# Nanobody designs against a putative pre-16S rRNA nuclease

Target, a putative pre-16S rRNA nuclease from Synergistales: MKRIIALDLGTVRIGVAVTDPLGTFAQGIECWDAASGWMGKLGELMAQYGTDRLLLGLPRKEDGTEGEMAAKVRETAGRIAKRYPQVQIRFWDERYTSRVAQSAMIEGDLSRRKRKGKVDQIAASLILQNFIDAGGAEGFR

Starting nanobody, numbered sequentially along the chain: QLQLVESGGGLVQAGGSMRLSCAASRNIGGNPVGWHRQAPGKQRELVAKIIFVFTHYADSVKGRFTISRDNTKNTVYLQMNSLKVEDTAVYYCAALSPEDIELYWGQGTQVTVSS

Computed backbone of the complex, before any changes:
């Protein structure tokens, strides 16, 4: 199975996760500064893992509709597709994972200092994990 | 390089119980760990996995199998209850290495359920 790379597109930081070769697990691997040249880092990551499959977290409002943040995610998806025309982009609703997963991770195993750099990576991994557990990988060609 | 060693397999009568252990060569913390199995003539399938505190089970084993972890011993367990002949397989432990995002596998342990 080709790997899937997931981005949790925050306003300040971008969390990055990738699947194992079998698509069983998602693992947070990096956290990028949203103001940096992260678009080039994305290209390097796709080359490193030999994949064109990209999942973006889509922040929906509580009522399920899309707001300003979702519009920004879709705008960023357009920029990615322009720079990397081969990329396949899918979206995954973040409502299931964000608050509960962050609370569980904070209560679980991570020290306060270690959590500071890891929260974005873990959030991206949970978005990707829920996507593959729901069978979402079958939607990539 | 992460190494995994399974133990606890063997022969058991249907309806019985068995616990498998997967000992890791280093601290794997909350890293994803799973149990897979491969029956003769079938593809390897995921049985159970644990990610942080969240667990997930194949439908065929829900309610009968429990995955757990003891981070003080770097060990993940699979408690198998109400075993059926259909559970006969080689069981493999797999863990995700955060350094290269590859799956590392144990050697496998045979579980045979007799009627």
């Amino acid at each position: 199975m080709k790997r899937i790379i997931a981005l949790d597109l925050g306003t300040v930081r971008i969390g990055v996760a990738v699947t194992d070769p079998l698509g069983t697990f998602a693992q947070g691997i990096e956290c990028w500064d949203a103001a940096s040249g992260w678009m080039g880092k994305l290209g390097e990551l796709m080359a490193q893992y030999g994949t064109d499959r990209l999942l973006l977290g889509l922040p929906r409002k509580e009522d399920g509709t899309e707001g300003e943040m979702a519009a920004k995610v879709r705008e960023t998806a357009g920029r990615i597709a322009k720079r990397y025309p081969q990329v396949q982009i899918r979206f995954w609703d973040e409502r299931y994972t964000s608050r509960v997963a962050q609370s569980a991770m904070i209560e679980g195993d991570l020290s306060r200092r270690k959590r500071k750099g890891k929260v974005d990576q873990i959030a991206a991994s949970l978005i990707l994990q829920n996507f593959i557990d729901a069978g979402g990988a079958e939607g990539f060609r | 390089q992460l190494q995994l060693v399974e133990s606890g397999g063997g022969l058991v009568q249907a309806g019985g119980s068995m616990r498998l252990s997967c000992a890791a060569s280093r601290n794997i913390g909350g890293n994803p760990v799973g149990w897979h199995r491969q029956a003769p003539g079938k593809q390897r399938e995921l049985v159970a996995k644990i990610i942080f505190v969240f667990t997930h089970y194949a439908d065929s084993v829900k309610g009968r199998f429990t995955i757990s972890r003891d981070n003080t011993k770097n060990t993940v367990y699979l408690q198998m209850n109400s075993l059926k002949v259909e559970d006969t397989a080689v069981y493999y432990c797999a863990a995700l290495s955060p350094e290269d995002i590859e799956l590392y596998w144990g050697q496998g342990t045979q579980v045979t359920v007799s009627s």

All structures and binding outcomes on this page were predicted by a model, and none was measured.

1. N31→S in CDR1 left predicted affinity about level with the starting design. Both asparagine and serine only grazed target Q27, so there was probably little to gain or lose. Binder F54 also lost its contact with target A104, at no evident cost. The starting design remained the current lead.

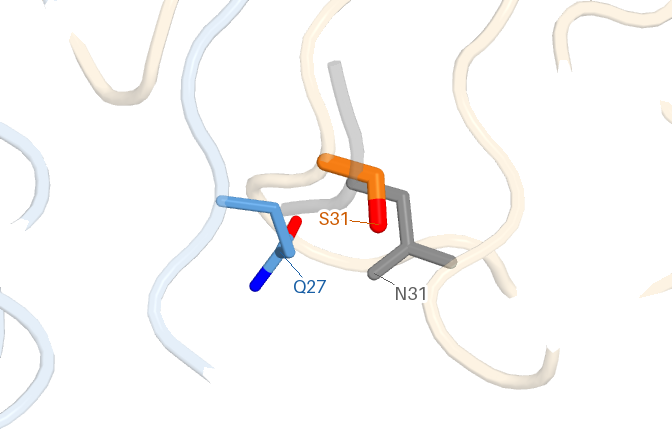
N31→S beside target Q27, with the old side chain in gray, the new one in orange and the target in blue. Each close-up shows one of several predicted models, with close polar atoms joined by dashes; the text goes by what most predictions agree on, which may be fewer bonds.

2. V53→Y in CDR2 was expected to bind about as well as the current lead. Valine had only brushed target A104, whereas the larger tyrosine lay against A104 and E107. Its binder neighbour F54 came away from A104, so one contact may simply have replaced another. The swap was not kept.

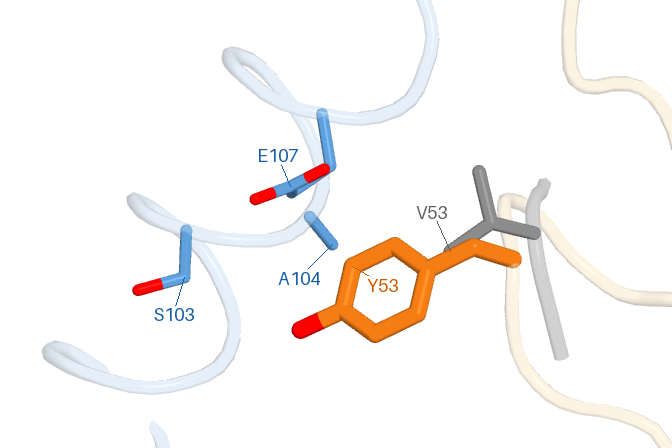
V53→Y with target S103, A104 and E107.

3. With V33→A/L96→F, predicted affinity was far lower. In the current lead, L96 in CDR3 rested against target D20, F25 and Q27, while V33 in CDR1 scarcely reached F25. The variant had no reliable placement on the target, leaving no new contacts to inspect. A rigid ring may have crowded the leucine's site, or alanine may have left CDR1 less well supported. Both swaps were dropped.

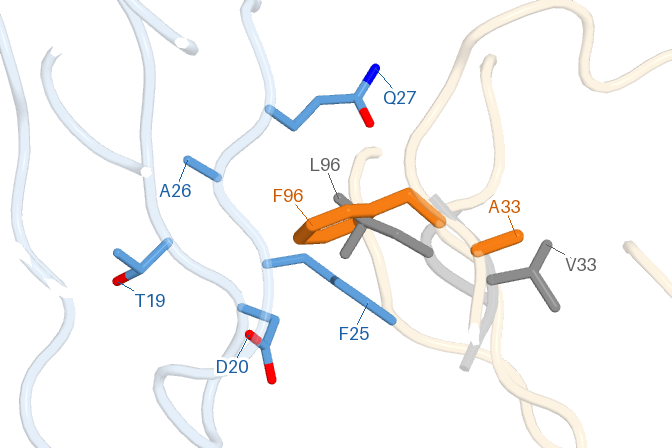
V33→A/L96→F with target T19, D20, F25, A26 and Q27.

4. G34→Y/F52→M was expected to be a much weaker binder than the current lead. G34 in CDR1 had sat just within reach of target F25, and F52 in CDR2 had leaned on target I122. The swaps added a bulky ring at the first site and traded a ring for a flexible chain at the second. The model could not place this design with confidence, and the effects of the two swaps could not be separated. Neither was kept.

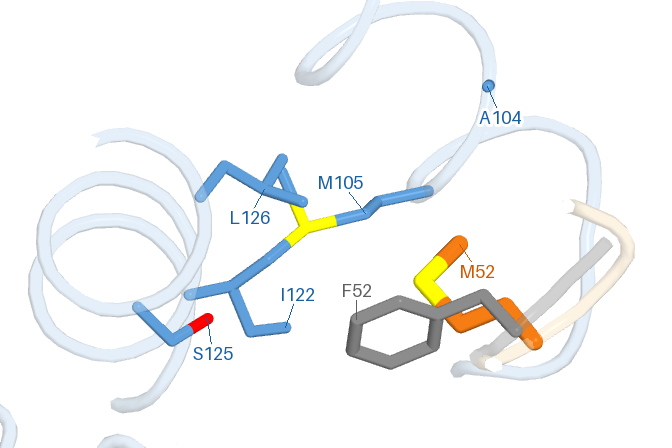
F52→M, laid onto the earlier design's pose, with target A104, M105, I122, S125 and L126.

5. I101→V/E102→K, both in CDR3, lowered predicted affinity. Valine kept the isoleucine's backbone hydrogen bond to target R3 and its packing against V18 and Q27, but no longer reached I29 or Y49. Binder E102 had formed a salt bridge with target R3, whereas lysine merely skimmed target P21. Putting a positive charge near an arginine was a plausible cause of the decline, though this design did not isolate it. The current lead stood.

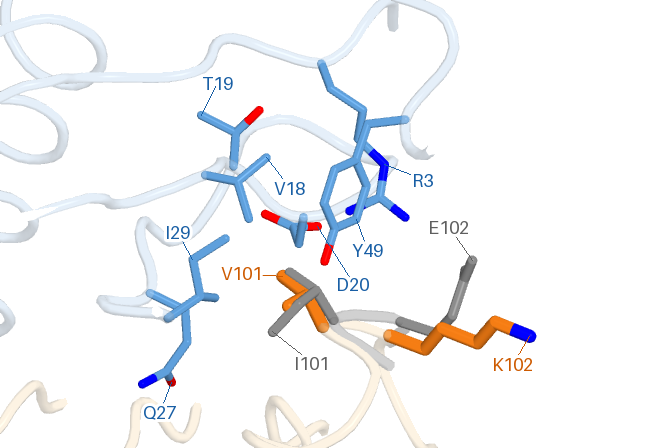
I101→V/E102→K with target residues including R3, V18, Q27, I29 and Y49.

6. L96→Y on its own gave a far lower predicted affinity. The leucine's contacts with target D20, F25 and Q27 gave way to a complex too uncertain to interpret. Together with design 3, this suggested that the site suited a branched aliphatic side chain much better than a large, flat ring. L96 was retained.

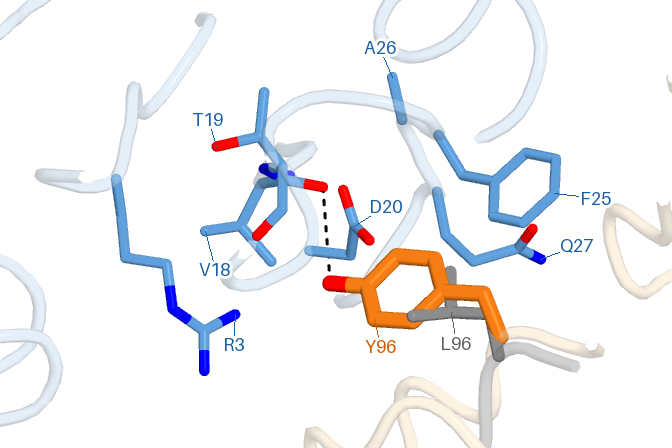
L96→Y with target residues including D20, F25, A26 and Q27.

7. For A94→V/I101→G in CDR3, the prediction was a much weaker binder. Valine turned the alanine's marginal contact with target F25 into real packing. Glycine, however, gave up target V18, I29 and Y49 and the backbone hydrogen bond to R3, and hardly met Q27. Binder E102 also lost its salt bridge to R3, and binder L96 its contact with target D20. Glycine's flexibility may have loosened the whole loop, although a cost from V94 could not be excluded. Neither swap went forward.

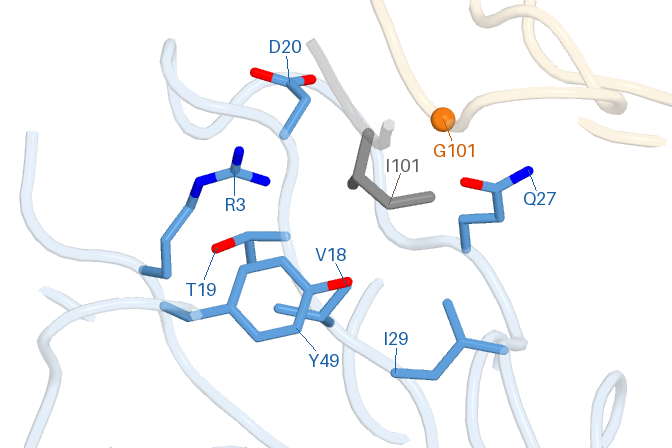
I101→G with target residues including R3, V18, D20, Q27, I29 and Y49.

8. I101→T was expected to be a weaker binder than the current lead. Threonine kept the backbone hydrogen bond to target R3, added another hydrogen bond to it and still met V18. It lost the packing against target Q27, I29 and Y49, and elsewhere binder F54 left target A104. The new polar bond apparently did not make up for the lost nonpolar surface, and the swap was set aside.

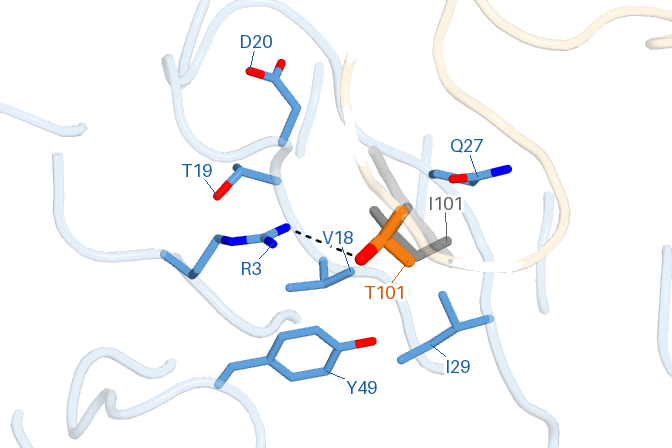
I101→T with target residues including R3, V18, Q27, I29 and Y49.

9. After L103→H in CDR3, predicted affinity was far lower. Leucine had fitted against target D20, L22 and F25, and with histidine no dependable binding arrangement emerged. A polar ring was probably a poor partner for the hydrophobic side chains of target L22 and F25. The current lead was unchanged.

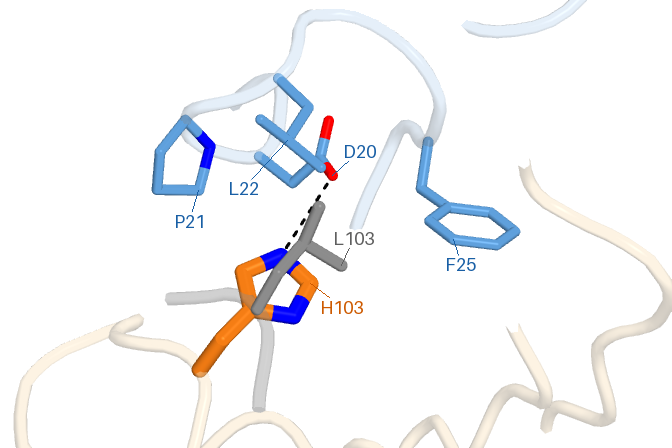
L103→H with target D20, P21, L22 and F25.

10. G30→D/G34→D in CDR1 was expected to bind much more weakly. G30 had made no consistent contact with the target, and G34 only a faint one with target F25. The variant's position on the target was unresolved. A carboxylate beside that aromatic ring could be costly to bury, or the loop may have needed the backbone freedom of either glycine. Both glycines stayed.

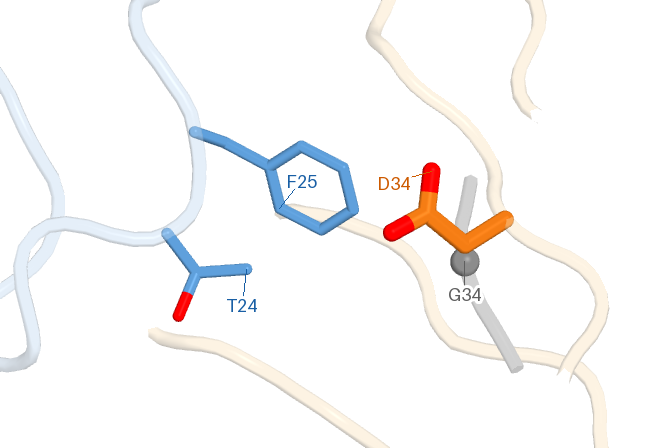
G34→D with target T24 and F25.

11. With F52→L/I101→V, predicted affinity was higher than for the current lead. Leucine gave up the phenylalanine's packing against target I122 and only grazed target D109. Valine, as in design 5, held the backbone hydrogen bond to target R3 and the contacts with V18 and Q27 while losing I29 and Y49. Binder L96 also came off target D20. These losses did not explain the gain, and neither swap could be credited alone. Valine was evidently acceptable at 101, which made E102→K the likelier problem in design 5. This design became the current lead, and both swaps were carried forward.

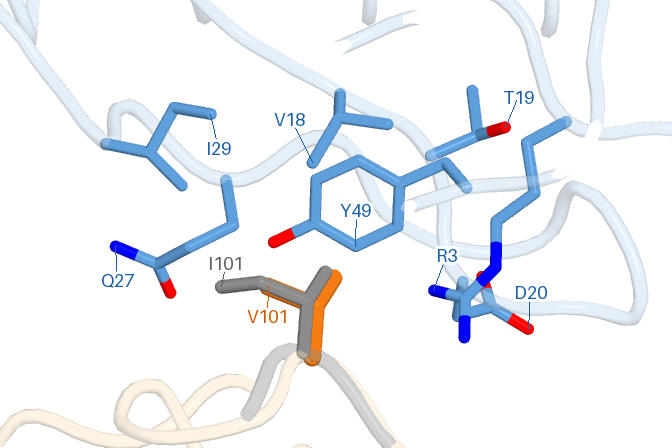
I101→V with target residues including R3, V18, Q27, I29 and Y49.

12. I51→L/D100→S had a far lower predicted affinity than the new lead. I51 in CDR2 had contacted both target F25 and Q129, but leucine kept only Q129. D100 in CDR3 had lightly touched target R3 and Y49, and serine made no lasting contact. Moving the side-chain branch at 51 may have spoiled the fit against F25, and removing a negative charge near R3 may also have mattered. The pair was discarded.

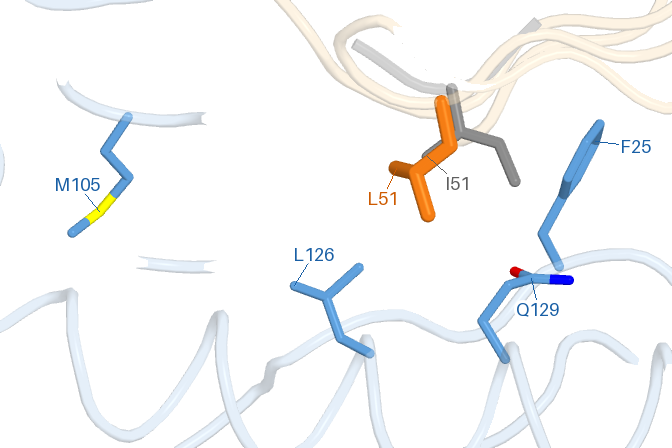
I51→L with target F25, M105, L126 and Q129.

13. P32→R in CDR1 was expected to be a stronger binder. Proline had packed only against target F25. Arginine preserved that contact and added hydrogen bonds to the backbone of target A26 and to S125 in a target helix. Its long aliphatic stem probably stood in for the proline ring while its polar tip reached partners that proline could not. The swap joined F52→L/I101→V in the current lead.

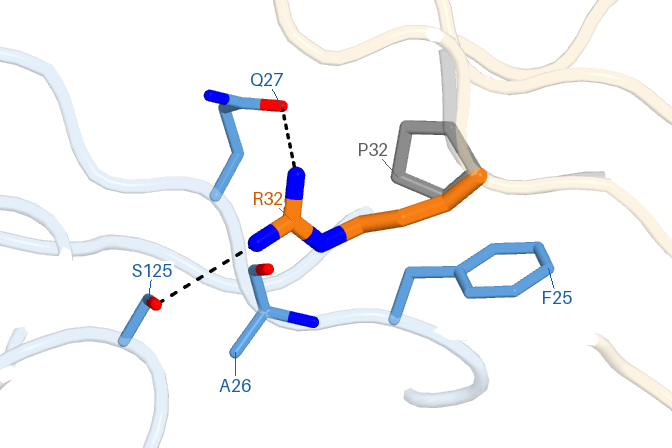
P32→R with target F25, A26, Q27 and S125.

14. L96→T sharply lowered predicted affinity. Threonine still met target F25 but replaced the leucine's packing against Q27 with a hydrogen bond. Nearby, binder S97 gained a backbone hydrogen bond to Q27, while binder P98 lost its packing against it. As in design 8, added hydrogen bonds seemed a poor exchange for close nonpolar fit. With larger rings also faring badly, position 96 appeared sensitive to both size and polarity, and leucine stayed.

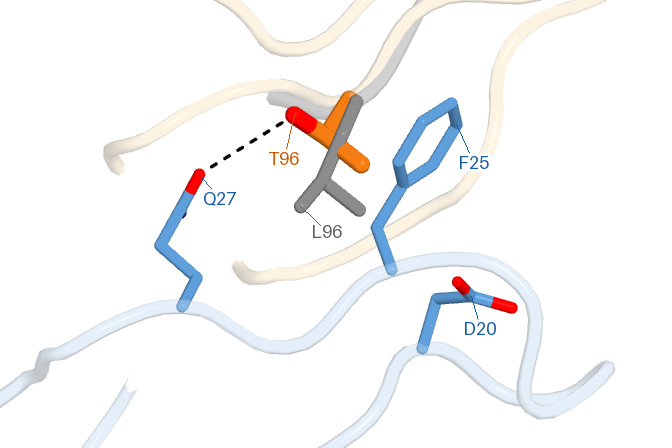
L96→T with target D20, F25 and Q27.

15. G34→F/F54→Y gave a design expected to bind more weakly than the current lead. F34 packed against target T24 and F25, where glycine had scarcely touched F25, and binder L96 regained target D20. However, binder L103 lost F25 and binder R32 lost its hydrogen bond to target S125. In CDR2, F54 had rested on target V100, whereas tyrosine only brushed target D133. The new ring at 34 may have displaced useful neighbours, but the change at 54 could also have been responsible. Neither swap was adopted.

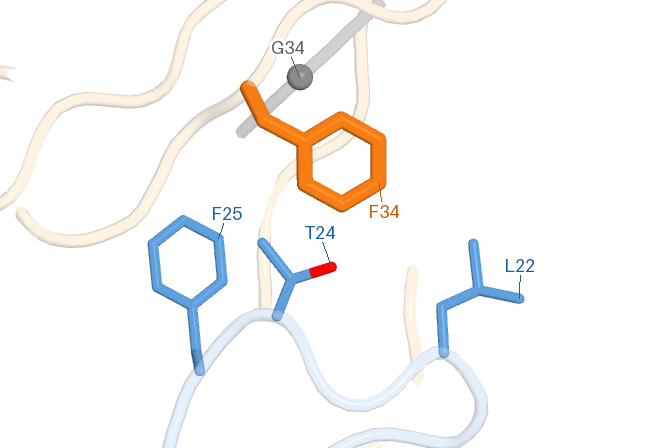
G34→F with target L22, T24 and F25.

Design 13 was the best overall. It carried P32→R/F52→L/I101→V, had a confidently modelled interface and was expected to be a much stronger binder than the starting nanobody.

Final sequence: QLQLVESGGGLVQAGGSMRLSCAASRNIGGNRVGWHRQAPGKQRELVAKIILVFTHYADSVKGRFTISRDNTKNTVYLQMNSLKVEDTAVYYCAALSPEDVELYWGQGTQVTVSS

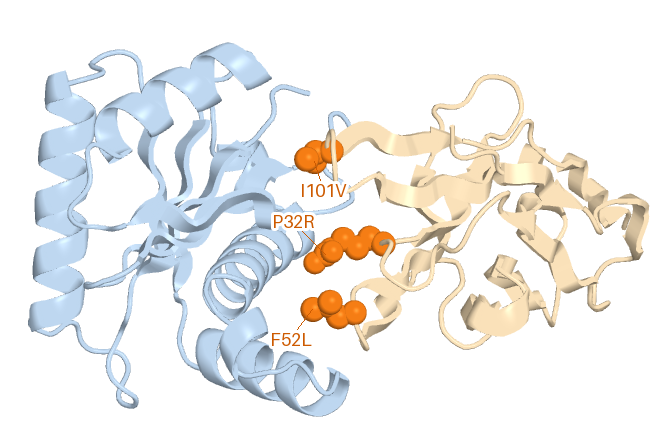
The whole final complex, with the target in pale blue, the binder in pale orange and the side chains that differ from the start as orange spheres.

Overall, the predictions favored a binder that enclosed the target loop from D20 to F25 in well-fitted, mostly nonpolar surface. Binder R32, K49, I51, L96 and L103 all met target F25, while L103 and framework W105 covered target L22. Leucine was preferred at 96 and 103, and isoleucine was the safer choice at 51. Position 101 suited isoleucine or valine, lying against target V18 and Q27 with its backbone bonded to R3. Binder F54 and P98 added packing against target V100 and Q27, respectively, and no aromatic ring was needed at 52.

The favored polar contacts came on top of that packing. Arginine at 32 bonded to target A26 and S125, lysine at 49 to the target T24 backbone and D133, and glutamate at 102 to target R3. The predictions argued against aromatic rings or threonine at 96, histidine at 103 and threonine at 101. On the weaker evidence of paired swaps, they also discouraged glycine at 101, a positive charge at 102, and bulky or acidic replacements for G34.